# Substitutions in an antibody Fv against a Sphingobacterium hemerythrin-like protein

The target is a hemerythrin-like domain-containing protein from Sphingobacterium.

Target sequence: METQEKIISTFEELQDAIRSLKNQMVEFELLFNQACDRHIASDFQKEWLLDRIASRHDIISLRHDSLLLVRETVAAFRDFDGFFLDLGQLLQSLEGLMLQHAEEEEYEVAAIIKHWHEKFANAVFFTADLTC

Starting Fv, with heavy (H:) and light (L:) chains each numbered sequentially: VH: QVQLVESGGGLIQPGGSLRLSCAVSGFNFRLHDFTWVRQAPGKGLEWVSVIRASGRTKYADSVVGRFTISRDNSKNTLYLQMNSLRAEDTAVYYCASNYGFTGHTGAFEYWGQGTLVTVSS VL: DIQMTQSPSTLSASVGDRVTITCRASQSVGFFLAWYQQKPGKAPKLLIYDVKKLQSGVPSRFSGSGSGTEFTLTISSLQPDDFATYYCQQTQSFRRWTFGQGTKVDIK

The predicted pose of the binder on its target:
Amino acid sequence: METQEKIISTFEELQDAIRSLKNQMVEFELLFNQACDRHIASDFQKEWLLDRIASRHDIISLRHDSLLLVRETVAAFRDFDGFFLDLGQLLQSLEGLMLQHAEEEEYEVAAIIKHWHEKFANAVFFTADLTC
Amino acid sequence: QVQLVESGGGLIQPGGSLRLSCAVSGFNFRLHDFTWVRQAPGKGLEWVSVIRASGRTKYADSVVGRFTISRDNSKNTLYLQMNSLRAEDTAVYYCASNYGFTGHTGAFEYWGQGTLVTVSS
Amino acid sequence: DIQMTQSPSTLSASVGDRVTITCRASQSVGFFLAWYQQKPGKAPKLLIYDVKKLQSGVPSRFSGSGSGTEFTLTISSLQPDDFATYYCQQTQSFRRWTFGQGTKVDIK
Repeated sequence: METQEKIISTFEELQDAIRSLKNQMVEFELLFNQACDRHIASDFQKEWLLDRIASRHDIISLRHDSLLLVRETVAAFRDFDGFFLDLGQLLQSLEGLMLQHAEEEEYEVAAIIKHWHEKFANAVFFTADLTC
Repeated sequence: QVQLVESGGGLIQPGGSLRLSCAVSGFNFRLHDFTWVRQAPGKGLEWVSVIRASGRTKYADSVVGRFTISRDNSKNTLYLQMNSLRAEDTAVYYCASNYGFTGHTGAFEYWGQGTLVTVSS
Repeated sequence: DIQMTQSPSTLSASVGDRVTITCRASQSVGFFLAWYQQKPGKAPKLLIYDVKKLQSGVPSRFSGSGSGTEFTLTISSLQPDDFATYYCQQTQSFRRWTFGQGTKVDIK
């Protein structure tokens, strides 16, 4: 059950990453509102700052939404007791999702899915190296 | 009292151009994403384009290369430049918006009343 | 692009009926799904976002459910004001947004 422990831990890492991105989205929203006040106070001279904060929020939002898609895909293989079943199909589902987004030229989304596919694959294909 | 008011619709020949405007009031324009959605007579809704608070844009395949969405943050006005118009572009065009920092930018809370574009020879 | 397919295309119902409209996505859209109501000559009105969250001012007889590729809008007890056309929409930030073809709810 060492494989299950690693998969569960990897899923918790995914949940933590989602939570962190959501917190960053809230932080950038607050920064944007503060920058609006500075923009007005400077007689509208801070448009570049507003653009930069909004662009960073867009990137974080894309990453957050991409991880939600990964979580949904992986969670479909989770049973009532929190154990993951059909691990080969789990990995194939993530690979298929990655390839779909790459085919649609959504390369940042595909790269995020690839990263998490690799993390789950490492948990599934545990080796004797972990005895170190 | 939120208001989105479209203007600039009318009758145009195929191959012609029009620029639609959407005048916005009642909320902080700079915090919102804006979109154009069209509806051909008797048909369903079709998303056309979005411009985010960051200035980032995206277009439906049916209009990419022909239409340009833009926003003037100083005038609280959204625009749609439509070039190389075709008969299938005939529709009521709605501007719509939502708060840009929700993570749900595709759900449109505020809508204008629409402006009719007719492309006919 | 993700194809959104609604069923039925039209339905006839009486006041007081429970109405169910289904929306199917060609790929998973997670929880990024909205529902709109549109009456003739009017702009669409947002009813539900994030699958099940009611927009402010929307009556509690409207509810949404589903995830991934299959979604349902339910009107628990149809009222005269509810005779309209309903659209689903996927709302994922990294995609080109698409609507279902619509479901018209008519008086029986």

All structures and binding outcomes here come from prediction rather than measurement.

## H:S54->N, H:Y99->F and L:F94->W

With H:S54->N, H:Y99->F and L:F94->W, computed binding falls far below that of the starting design, which remains the baseline. In that design, H:S54 in CDR-H2 hydrogen-bonds to target D58 (target residues carry no prefix), and H:Y99 in CDR-H3 to E29. L:F94 in CDR-L3 lies against L62, D65, H101 and V109. The variant has no reliable pose, so the lost tyrosine hydroxyl and the two larger side chains are all possible causes.

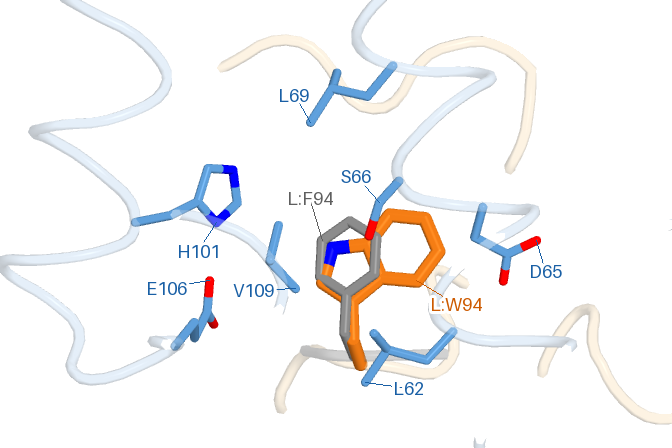
L:F94->W is overlaid on the baseline pose, with the old side chain gray, the new one orange and target residues, including L62, D65, H101 and V109, blue. Each close-up shows one of several predicted models, with close polar atoms joined by dashes; only those that persist from model to model count as bonds in the text.

## H:N28->R, H:F101->Y and L:F94->Y

The variant carrying H:N28->R, H:F101->Y and L:F94->Y comes out far behind in the prediction. H:N28 in CDR-H1 only grazes C36, whereas H:F101 in CDR-H3 sits among E29, F32, A54 and H57. Adding hydroxyls to two closely packed rings may crowd them, but the new contacts are uncertain and no substitution can be singled out.

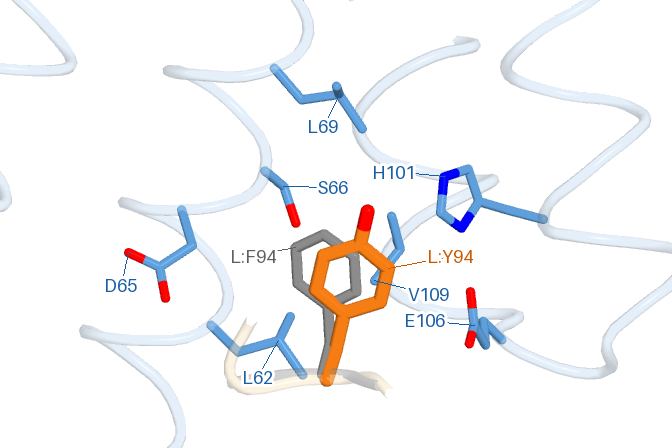
L:F94->Y is placed on the baseline pose beside target L62, D65, H101 and V109.

## L:F94->H

On its own, L:F94->H lowers computed binding. Histidine stays against L62, H101 and V109, reaches E106 and hydrogen-bonds to H101, but leaves D65. L:F32 also picks up L69. These gains apparently do not make up for replacing a hydrophobic ring with a smaller, more polar one next to leucine and valine.

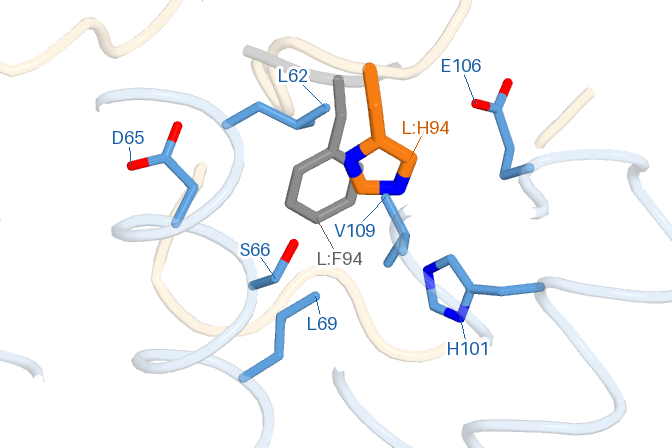
L:F94->H is shown with target L62, D65, H101, E106 and V109.

## H:L31->F

Computed binding drops steeply with H:L31->F. The original CDR-H1 leucine rests on target F32, and the variant cannot be placed with confidence. Since both side chains are hydrophobic, the ring's bulk or rigidity is the likelier problem.

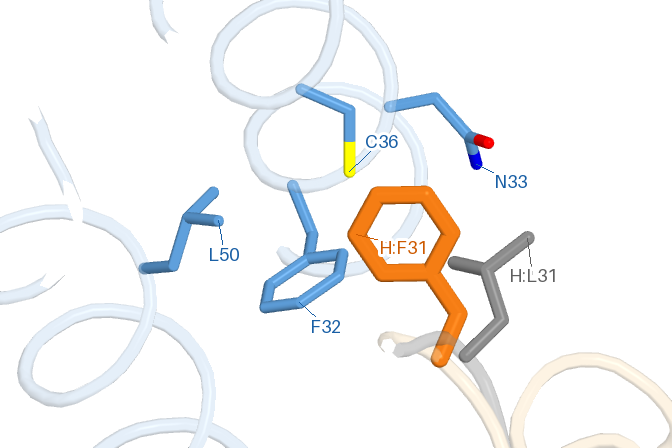
H:L31->F is overlaid on the baseline pose near target F32, N33, C36 and L50.

## H:R52->Y

H:R52->Y puts the variant far behind in the prediction. In the baseline, this CDR-H2 arginine lies against D58 and forms a salt bridge with it. Tyrosine removes the charge and introduces a rigid ring. Either could matter, and there is no dependable pose to distinguish them.

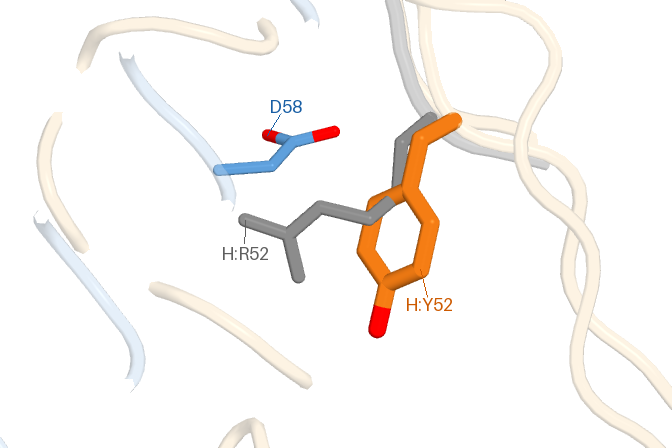
H:R52->Y is shown beside target D58.

## H:L31->F, L:S93->D and L:F94->L

Combining H:L31->F, L:S93->D and L:F94->L sends computed binding sharply down. The original residues supply packing on F32, a hydrogen bond to D65 and the ring between L62 and H101, respectively. No clear pose emerges for their replacements. H:L31->F already causes a large loss alone, so this result says little about the light-chain substitutions.

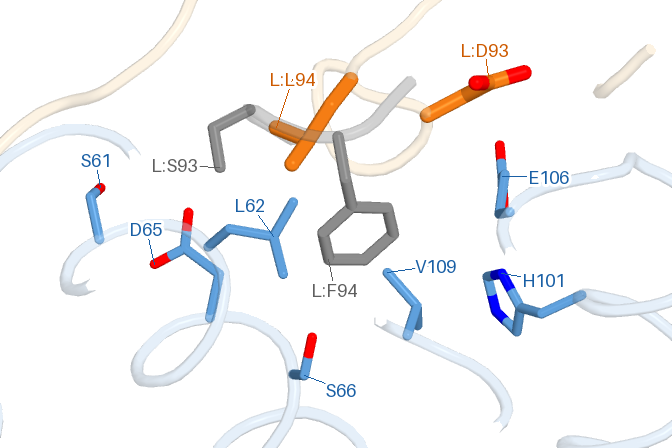
L:F94->L and L:S93->D are laid onto the baseline pose near target S61, L62, D65 and H101.

## L:S93->D

Tested alone, L:S93->D also comes out far behind in the prediction. The CDR-L3 serine hydrogen-bonds to D65, while an aspartate side chain normally cannot donate that bond and would bring two negative charges together. Repulsion is a plausible explanation, although the variant's placement is unresolved.

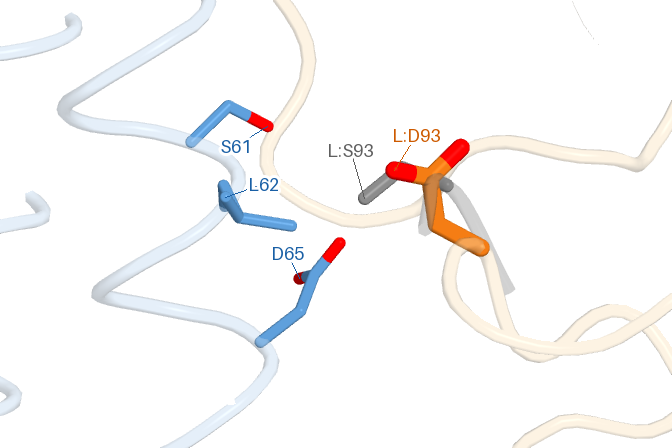
L:S93->D appears with target S61, L62 and D65.

## H:A53->S, H:Y99->I and H:F101->G

A large fall in computed binding follows H:A53->S, H:Y99->I and H:F101->G. H:A53 in CDR-H2 only brushes D51 and A54. The other substitutions remove the tyrosine that bonds to E29 and the ring that spans E29, F32, A54 and H57. Losing these CDR-H3 aromatics probably matters most, but neither is tested alone and the pose is unreliable.

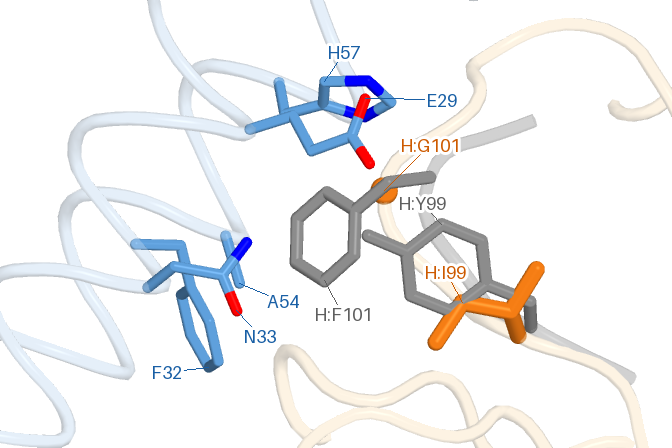
H:F101->G and H:Y99->I are overlaid on the baseline pose with target E29, F32, N33, A54 and H57.

## H:R30->Y, L:S28->N and L:F94->I

The prediction places H:R30->Y, L:S28->N and L:F94->I together far behind the baseline. H:R30 in CDR-H1 lies along F32 and L50 and forms salt bridges with E47 and D51, which tyrosine cannot reproduce. The variant also replaces the CDR-L1 serine bonded to E72 and the ring at L:94. It has no trustworthy pose, and the loss cannot be divided among the three.

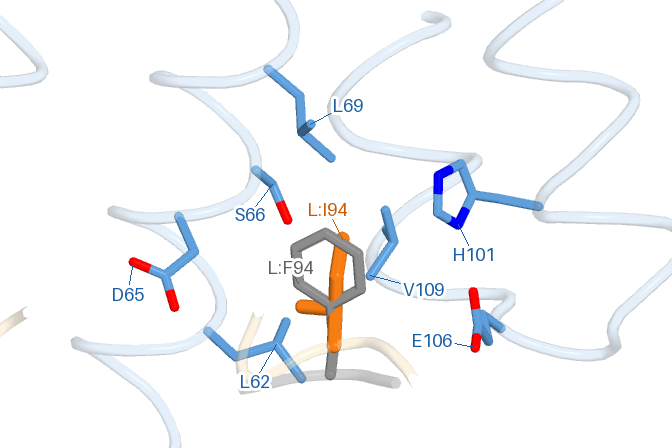
L:F94->I is shown among target L62, D65, H101 and V109.

## L:G30->V

Computed binding goes up with L:G30->V, and this variant becomes the baseline. The CDR-L1 glycine has only marginal contact with E72. Valine reaches L69, and neighboring L:F31 now meets L68, suggesting that the gain comes from covering these two hydrophobic leucines.

Elsewhere, H:Y99 gains a hydrogen bond to N33, while H:R52 loses its packing and salt bridge with D58. That bridge appears dispensable here, so charge loss may not fully explain the H:R52->Y result.

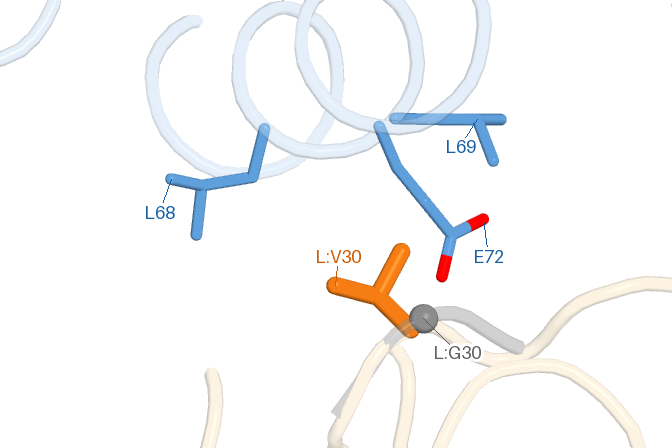
L:G30->V is shown with target L68, L69 and E72.

## H:R30->L

H:R30->L comes out behind the new baseline in the prediction. Leucine touches C36 but gives up the arginine's packing on F32 and L50 and its salt bridges to E47 and D51. This site seems to prefer a long side chain that can cross nonpolar surface and deliver a positive charge to the acids.

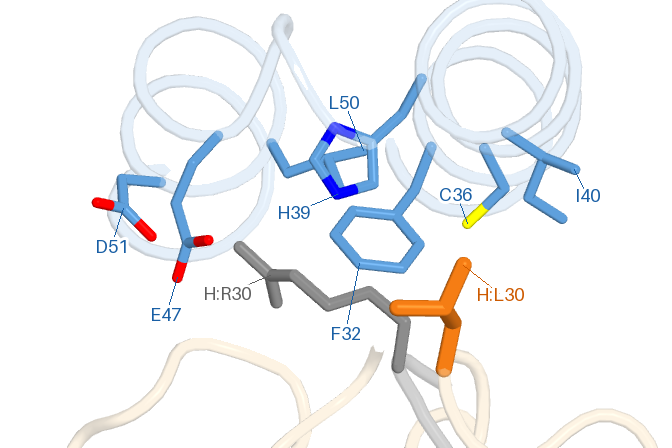
H:R30->L appears with target F32, C36, E47, L50 and D51.

## L:Q92->R

With L:Q92->R, computed binding goes down. The CDR-L3 glutamine has no consistent target contact, and arginine only skims L69 and H101. L:R95 gains a salt bridge to E106, but H:S54 loses contact with S55 and H:Y99 loses its bond to N33. The larger side chain may shift the Fv, though these mixed changes do not clearly explain the decline.

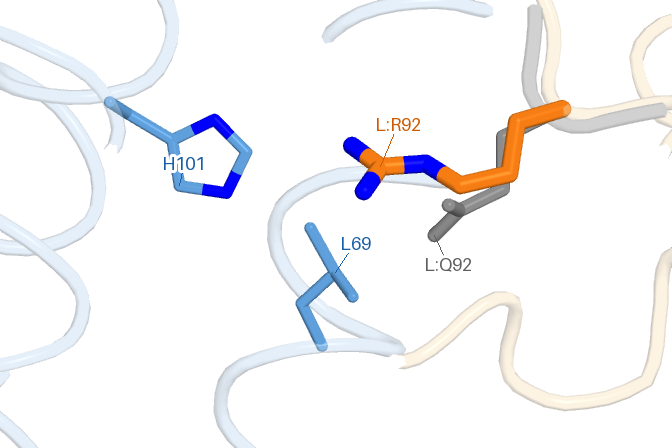
L:Q92->R is shown near target L69 and H101.

## H:R30->L, H:G55->R and L:F94->H

The variant with H:R30->L, H:G55->R and L:F94->H trails the baseline in the prediction. H:L30 packs against C36, H39, I40 and L50. In CDR-H2, where glycine has no lasting contact, H:R55 takes over the salt bridges to E47 and D51. H:S54 and H:Y99 lose their links to S55 and N33, and L:H94 again bonds to H101 while leaving D65. Reaching the acids from another loop does not appear sufficient to offset two substitutions that are each unfavorable alone.

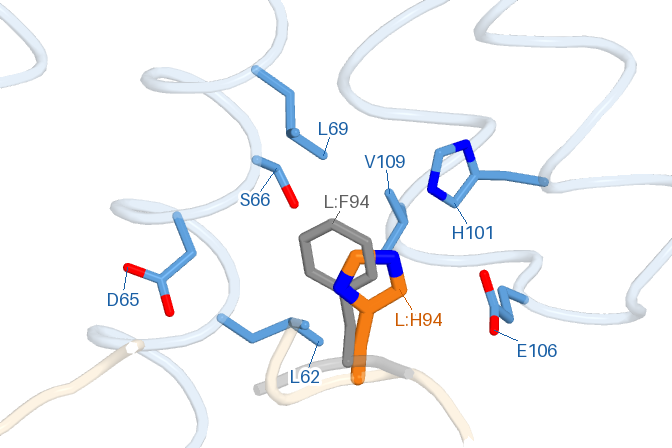
L:F94->H is drawn with target L62, D65, H101, E106 and V109.

## H:S54->R

H:S54->R brings computed binding down by a wide margin. Serine fits against A54 and S55 and hydrogen-bonds to D58. Although arginine would complement that acid's charge, the variant yields no convincing pose. There may be too little room for it so close to the helix.

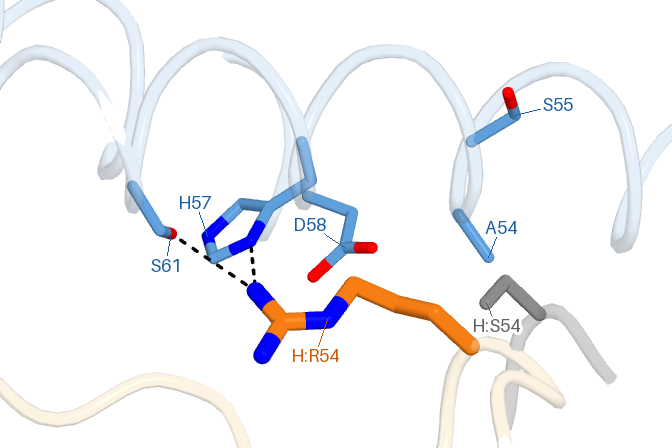
H:S54->R is shown beside target A54, S55, H57, D58 and S61.

## H:L31->Q, H:S54->V and L:F94->W

Together, H:L31->Q, H:S54->V and L:F94->W come out far behind in the prediction. H:Q31 keeps F32, adds C36 and hydrogen-bonds to N33. H:V54 retains A54 and S55 but loses the bond to D58, which instead forms salt bridges with H:R52 and H:R56. L:W94 leaves L62, extends to S66 and L69, and hydrogen-bonds to E106.

Added contacts therefore do not guarantee better predicted binding. Losing the serine's bond or the L62 packing may be costly, but the contacts do not settle the cause.

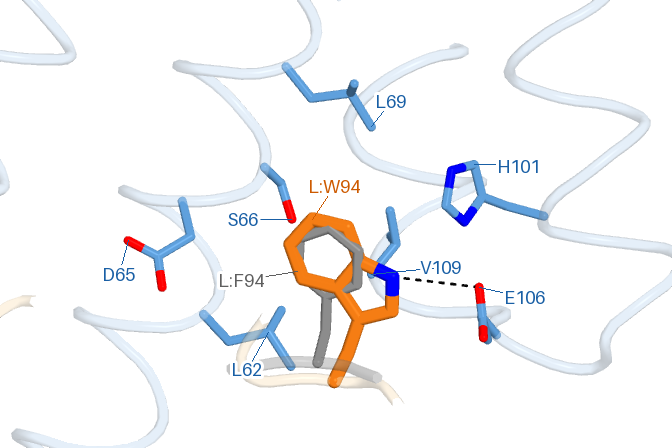
L:F94->W appears among target L62, D65, S66, L69, H101, E106 and V109.

## H:L31->K, H:T105->S and H:F108->L

Computed binding rises with H:L31->K, H:T105->S and H:F108->L, and all three are kept. Lysine preserves the packing on F32 and hydrogen-bonds to N33, while H:Y99 loses its own bond to that residue. A flexible carbon chain with a polar tip plausibly suits this adjacent ring and amide. However, glutamine makes similar contacts in the preceding variant, so they do not ensure a gain.

CDR-H3 positions H:105 and H:108 have no persistent target contact before or after, but could affect the loop's shape. The improvement belongs to the combination.

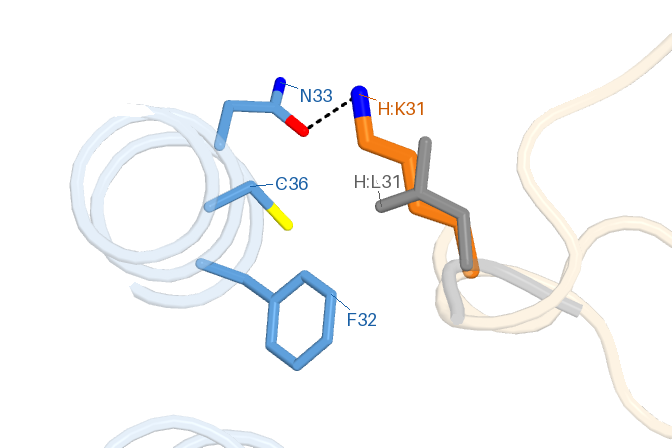
H:L31->K is shown with target F32, N33 and C36.

## The resulting design

The best design overall carries L:G30->V, H:L31->K, H:T105->S and H:F108->L. It comes out far ahead of the start in the prediction, with a confidently modelled interface.

Final sequence: VH: QVQLVESGGGLIQPGGSLRLSCAVSGFNFRKHDFTWVRQAPGKGLEWVSVIRASGRTKYADSVVGRFTISRDNSKNTLYLQMNSLRAEDTAVYYCASNYGFTGHSGALEYWGQGTLVTVSS VL: DIQMTQSPSTLSASVGDRVTITCRASQSVVFFLAWYQQKPGKAPKLLIYDVKKLQSGVPSRFSGSGSGTEFTLTISSLQPDDFATYYCQQTQSFRRWTFGQGTKVDIK

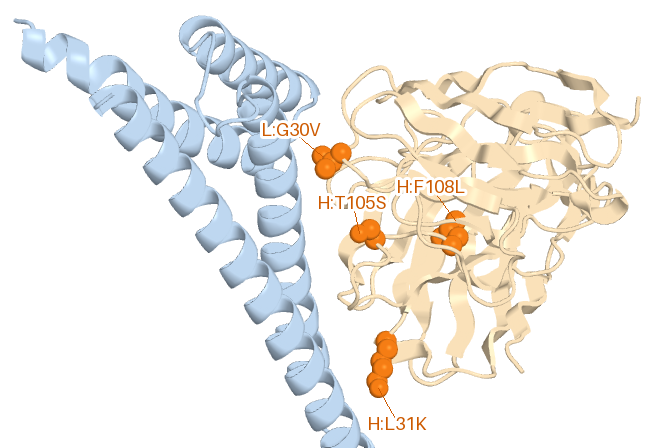
The whole final complex shows the target in pale blue and the binder in pale orange, with side chains that differ from the start as orange spheres.

## What the predictions favor

On the heavy chain, the predictions favor packing around target F32 together with polar partners for nearby acids. Arginine at H:30 does both, reaching E47 and D51. The aromatics H:Y99 and H:F101 cover E29, with H:F101 extending to F32, A54 and H57. A small hydrogen-bond donor at H:54 suits D58, and framework H:N73 bonds to E47. Lysine at H:31 joins F32 to N33, although its benefit is not isolated.

On the light chain, the clearest gain is a compact hydrophobic residue at L:30, which covers L68 and L69 with help from L:F31 and L:F32. Serine at L:93 suits D65. Phenylalanine is preferred to histidine at L:94, and the other replacements there fall behind in combinations. Around these residues, L:S28 bonds to E72, L:Q27 to E104, and L:R95 to H101 and E104.

The predictions argue against a negative charge at L:93, leucine at H:30, phenylalanine at H:31, tyrosine at H:52, and arginine at H:54 or L:92. Although this target surface is rich in acids, extra positive charge is not enough. The favored approach is to preserve the close-fitting rings and small hydrogen-bond donors while covering nearby hydrophobic surface.